Scientist: The target is a putative bacterial acetyltransferase. What is its binding site like?

Colleague: It consists mostly of loops and mixes aromatic, polar and positively charged side chains. Every structure and effect on binding here comes from computation, not measurement.

Scientist: The target sequence is: MTSHKYLYPKYENKLNFPNKFSRLIWNFVYIFFFRPFSFPLFNGWRIFLLRLFGAKIGSGCKIHASAKFWAPWNFEVGHRTAIASGVNCYNPGKIIIGNKVAISQYTFLCTATHDYTSRKYPLVTKTITIHDWCWVAADAFISPGITIGQGSIVGARAVVTKDVAPWTVVAGNPAKFIKNRVFKD

The starting design, a 67-residue helical minibinder, is: MTEEELAADQKKLFELMMRMRLADTAEELEALVAEAKEVYERVKKYSDDFDFFYSAVQMAREELAES

This is the structural model for those sequences.
Amino acid sequence: MTSHKYLYPKYENKLNFPNKFSRLIWNFVYIFFFRPFSFPLFNGWRIFLLRLFGAKIGSGCKIHASAKFWAPWNFEVGHRTAIASGVNCYNPGKIIIGNKVAISQYTFLCTATHDYTSRKYPLVTKTITIHDWCWVAADAFISPGITIGQGSIVGARAVVTKDVAPWTVVAGNPAKFIKNRVFKD
Amino acid sequence: MTEEELAADQKKLFELMMRMRLADTAEELEALVAEAKEVYERVKKYSDDFDFFYSAVQMAREELAES
């Protein structure tokens, strides 16, 4: 299969030179100083490195060494939130997570896509917001621009393409409303 | 069980499960698991919101071992 080197206009890349340089430095730090320091003792070290690179992280959080961050300066998380192993914080746009949120293993938080309506296929970023008390189960995919309302549960392997109302359970691909969490007679 | 009792148990279960994710030692984790399991067994009779409970316990154990 031939590579995709057919003549296209240059990618519209909204990253400027300082951002590319910062990403190069962060990638180096991630490989050598973040990812290898996986023991629980080093959770504070990992959070310190993220904060050094501009992340806003509240108290009492746990962030596993194998979690990935495209750009720590676009990552915000409140208090007592857990980011599990293999979670991919793909954040050319912003990821904003509240308090007491669980992001489970291998979930992909995707803040960027390409605008397929333009021949240049420019990179478009949209903020993901996950409010307090949410549980995002394993292997979920959260699309650019999604808001997950307070107290909601996203089922395992769900592909979330629309905002999730507070206090609901969604699941599936594409994720659909399953039920409200507050049970009524 | 009343709606109020179920809501209280669901909140308690969520809080315990979050504490499981934040646990630093296997002893702390297993104590939380035991307490959470008791609440889950009550909740599951009336709600399937937490059907992922045992999967979440397994993941918490694996995460602690990997850290």

What does the binder variant p.Met59Asp/p.Ser67His do?

Colleague: Met59, in helix 3, rests against target Gln105 and Ala138, and the terminal Ser67 against target Pro40. Predicted affinity increases greatly, making this variant the parent for further mutations. Asp59 forms a backbone hydrogen bond with Gln105, while His67 forms one with target Arg35 and touches Phe39. Binder Glu66 also gains a bond to target His64, though binder Arg21 loses one to target Ile103. Better polar pairing may explain the gain, but neither mutation can be credited alone.

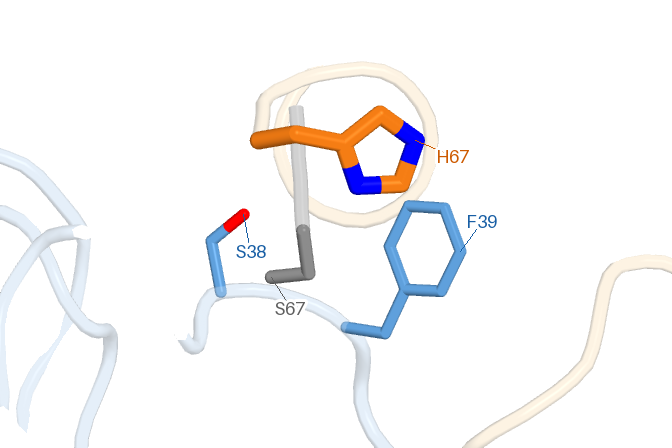
The p.Ser67His mutation near target Ser38 and Phe39, with the old binder overlaid on the new pose: old side chain gray, new orange, target residues blue. The close-ups each come from a single predicted structure, whose polar contacts are dashed; the description keeps to bonds found in a majority of the models.

Scientist: What about p.Ala56Phe?

Colleague: Ala56, in helix 3, only grazes target Trp135. Computed binding goes down, so alanine stays. The new ring reaches Trp135, but binder Phe14 loses contact with that residue and target Cys134, suggesting that the added bulk disrupts existing packing.

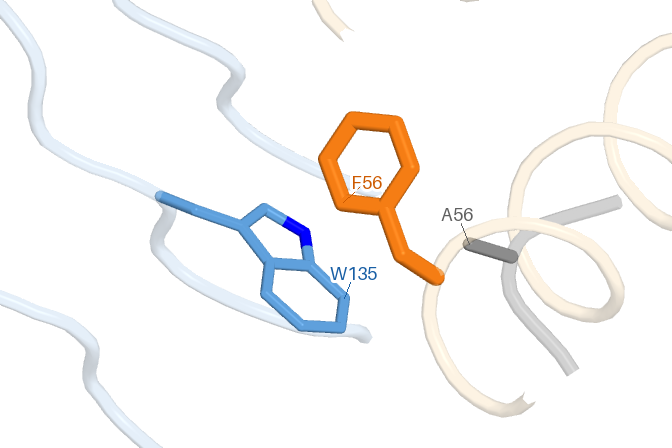
The p.Ala56Phe mutation beside target Trp135.

Scientist: And p.Glu66Ser?

Colleague: Glu66, in the binder's tail, hydrogen-bonds to target Ser85 and, through backbone, to His64. Predicted affinity increases, and this becomes the parent. Ser66 hydrogen-bonds to His64, and binder Lys11 picks up target Phe183. A shorter, uncharged polar group may suit this spot better.

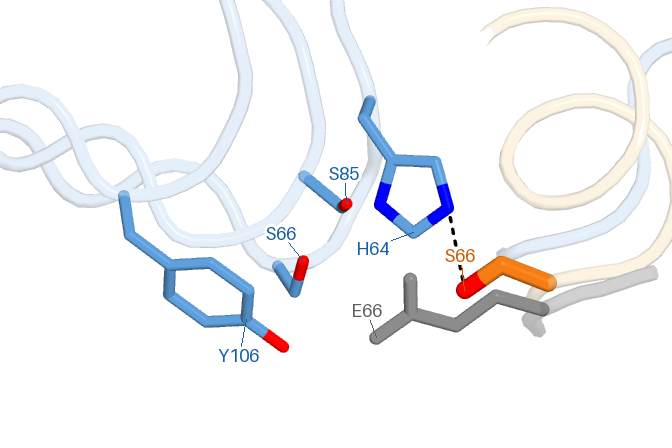
The p.Glu66Ser mutation with target His64, Ser85 and Tyr106.

Scientist: How does p.Lys11Glu fare?

Colleague: Lys11, in helix 1, lies against target Trp133 and Phe183. Computed binding goes down sharply, and lysine is kept. Glu11 finds no lasting partner, probably because its shorter, acidic side chain is a poorer match for aromatic rings.

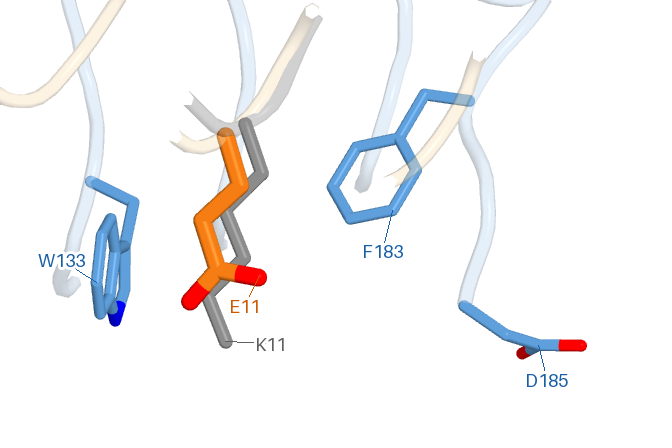
The p.Lys11Glu mutation with target Trp133, Phe183 and Asp185.

Scientist: What happens with p.Asp48Trp?

Colleague: Asp48, in a binder loop, forms a salt bridge with target Lys179. There is a large decrease in predicted affinity, so the parent stands. Trp48 touches target Ile178 and Lys179, but that packing apparently cannot replace the charge pair. Binder Arg21 also loses its hydrogen bond to target Ser104.

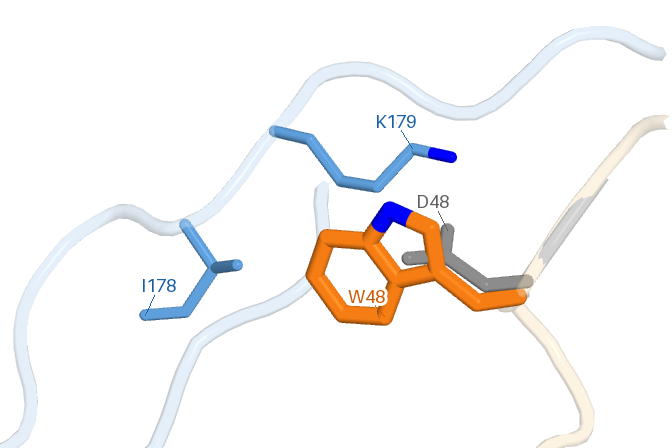
The p.Asp48Trp mutation beside target Ile178 and Lys179.

Scientist: What does p.Ser66Asn do?

Colleague: The parent's Ser66 hydrogen-bonds to target His64. Computed binding is essentially unchanged, and serine stays. Asn66 makes a backbone hydrogen bond with His64 and bonds to target Ser85, much as glutamate does. That suggests glutamate's drawback is its charge or length.

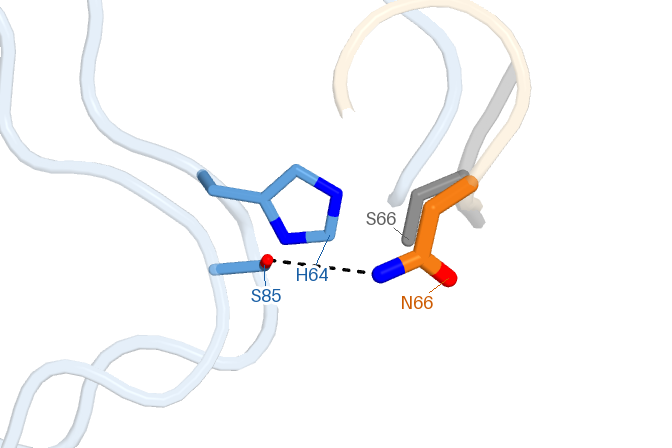
The p.Ser66Asn mutation with target His64 and Ser85.

Scientist: How about p.Leu6Ile/p.Arg21Tyr?

Colleague: Both sit in helix 1. Leu6 has no stable target contact, while Arg21 hydrogen-bonds to target Ser104 and leans on Trp135. Predicted affinity decreases, and neither is kept. Tyr21 retains both partners, touches target Ala82 and Ala102, and bonds to Gln105, while Ile6 remains unengaged. These contacts don't explain the decline.

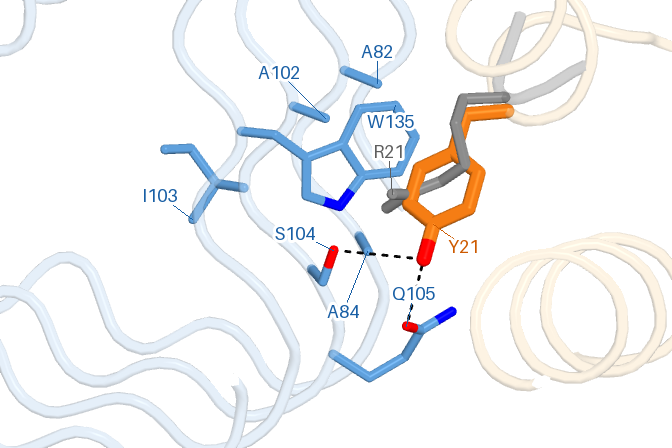
The p.Arg21Tyr mutation among target Ala82, Ala102, Ser104, Gln105 and Trp135.

Scientist: And p.Phe52Met?

Colleague: Phe52, in helix 3, nestles against target Trp135 and Ile153. Computed binding goes down steeply, so phenylalanine remains. Met52 merely brushes Ile153, and binder Asp49 loses its salt bridge to target Arg181. A broad, rigid ring likely fills this hydrophobic patch better than a flexible chain.

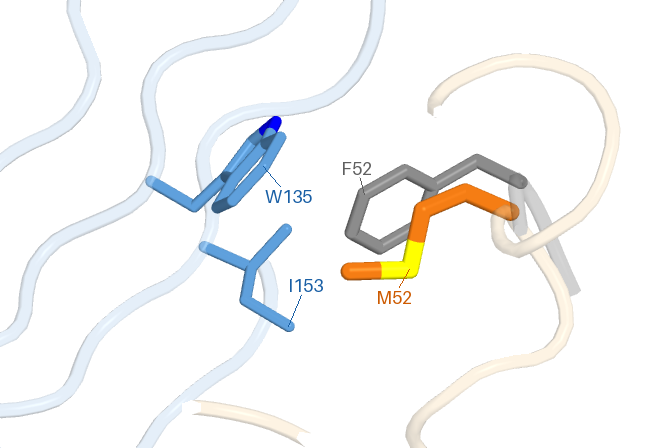
The p.Phe52Met mutation beside target Trp135 and Ile153.

Scientist: What comes of p.Leu6Tyr/p.Gln10Ile?

Colleague: Leu6 lacks a steady partner, and Gln10, a turn along helix 1, touches target Phe183. Predicted affinity decreases greatly, and the pair is dropped. The binder cannot be placed reliably on the target, so there are no contacts to explain the loss or assign it to either mutation.

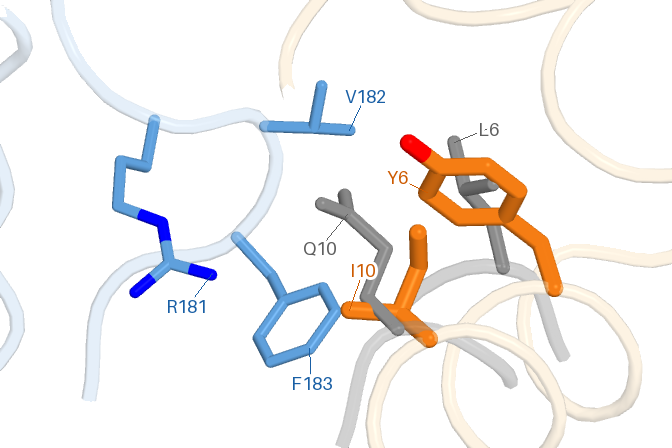
The p.Leu6Tyr/p.Gln10Ile mutations with target Arg181, Val182 and Phe183.

Scientist: What about p.Met17Ile?

Colleague: Met17, in helix 1, contacts target Trp135. Computed binding goes down a long way, and methionine stays. The modelled pose is again uncertain. Possibly a shorter, branched side chain fits poorly against the tryptophan.

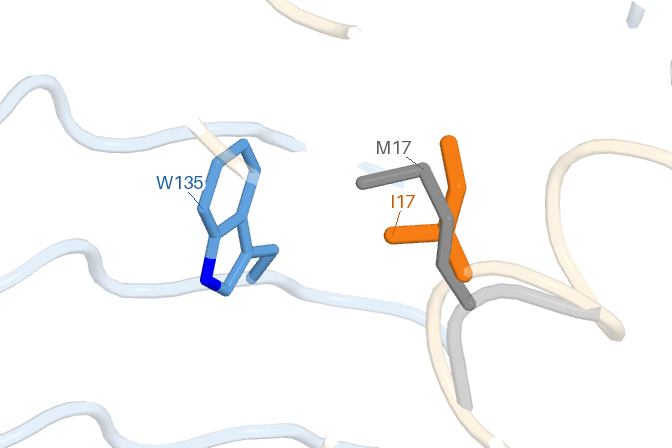
The p.Met17Ile mutation near target Trp135.

Scientist: How does p.Arg19Asp fare?

Colleague: Arg19, in helix 1, makes only glancing contact with target Arg80. Predicted affinity increases, giving a new parent. Asp19 forms a salt bridge with Arg80, so the reversal probably turns repulsion between like charges into attraction.

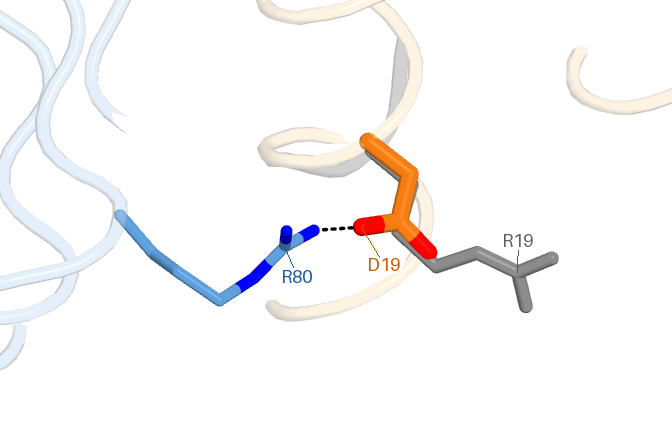
The p.Arg19Asp mutation beside target Arg80.

Scientist: And p.Ala23Tyr?

Colleague: Ala23, in the loop after helix 1, makes a backbone hydrogen bond with target Lys62. Computed binding goes down sharply, so alanine is retained. Tyr23 hardly meets Lys62. Despite new contacts elsewhere, binder Lys11 loses target Trp133, and binder Phe14 loses target Cys134 and Trp135. The bulky ring may shift how the helix sits.

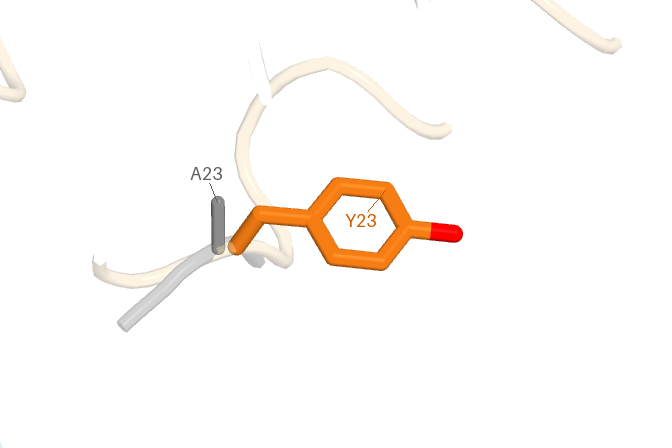
The p.Ala23Tyr mutation, with no target residue near enough to draw.

Scientist: What does p.Ser47Phe/p.Asp59Leu do?

Colleague: Ser47, in a loop, touches target Val182, and Asp59 has its packing and backbone bond with target Gln105. Predicted affinity decreases greatly, leaving the parent in place. Phe47 has no persistent contact, Leu59 preserves both Gln105 interactions, and binder Leu22 loses target Lys62. The cost could come from losing the Val182 contact, putting a hydrophobic group beside a polar one, or both.

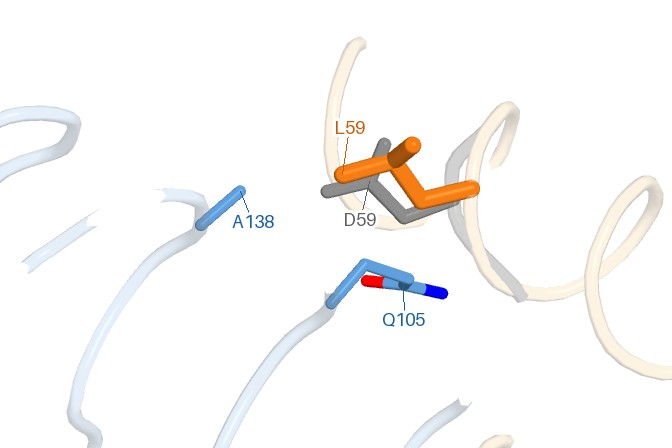
The p.Asp59Leu mutation with target Gln105 and Ala138.

Scientist: How about p.Leu6Phe/p.Leu22Phe?

Colleague: In this parent, Leu6 skims target Val182, while Leu22, ending helix 1, sits against target Lys62, Arg80 and Ala82. Computed binding goes down, and both leucines stay. Phe6 settles against Val182 and target Phe183, and Phe22 adds target Cys61. This pair alone cannot show which mutation is responsible.

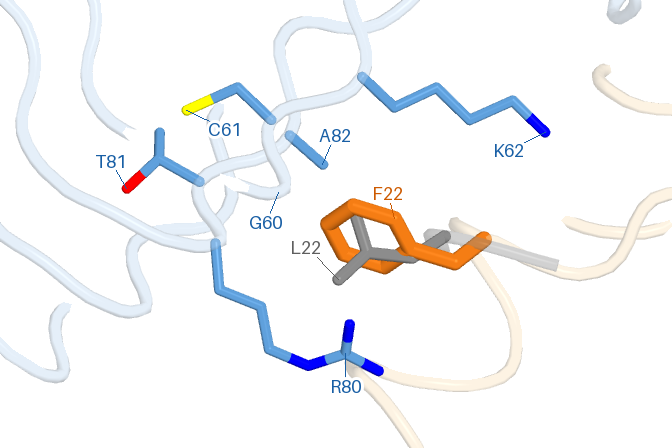
The p.Leu22Phe mutation of the pair, with target Cys61, Lys62, Arg80 and Ala82.

Scientist: And p.Leu22Phe by itself?

Colleague: Leu22 starts with those same partners. Predicted affinity decreases here too, so it is not adopted. Phe22 again keeps them and adds Cys61, so lost contacts are no explanation, though the ring may fit awkwardly. This mutation could account for the pair's decline without any harm from Phe6.

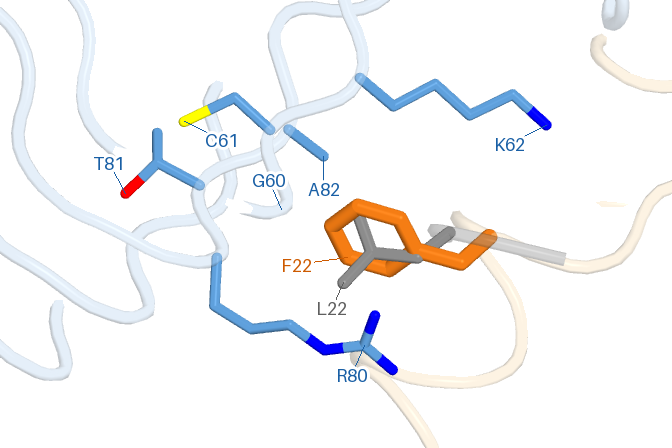
The p.Leu22Phe mutation alone, with target Cys61, Lys62, Arg80 and Ala82.

Scientist: Which design ranks best overall?

Colleague: The one carrying p.Arg19Asp/p.Met59Asp/p.Glu66Ser/p.Ser67His. Its predicted affinity is far above the start's, and its interface is modelled with confidence.

Its sequence is: MTEEELAADQKKLFELMMDMRLADTAEELEALVAEAKEVYERVKKYSDDFDFFYSAVQDAREELASH

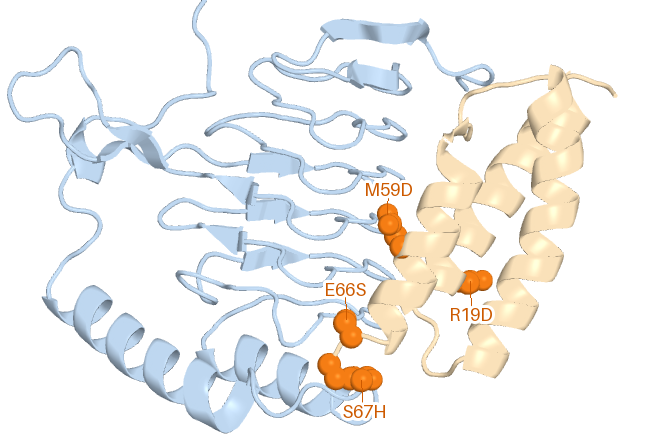
The whole final complex, target pale blue and binder pale orange, with side chains that differ from the start as orange spheres.

Scientist: So what does this target want from a binder?

Colleague: The predictions favor a hydrophobic center around target Trp135, supplied by binder Phe14, Met17, Met18 and Phe52. The variants support an unbranched chain at 17, an aromatic ring at 52, and the long Lys11 side chain beside target Trp133.

Around that center, they favor acids facing the target's positive charges: binder Asp19 with target Arg80, and Asp48 with Lys179. Binder Glu15, Asp24 and Asp49 make similar bridges, though no variant tests them. Binder Arg21, Asp59 and Glu63 supply hydrogen bonds around target Ser104 and Gln105, and a small, neutral polar residue suits binder position 66. Asp59 and His67 are favored as a pair.

The predictions disfavor large rings at binder positions 22, 23, 48 and 56, and glutamate at 11. Extra contacts alone do not ensure higher predicted affinity, especially when they cost an existing salt bridge or disturb the packing around target Trp135.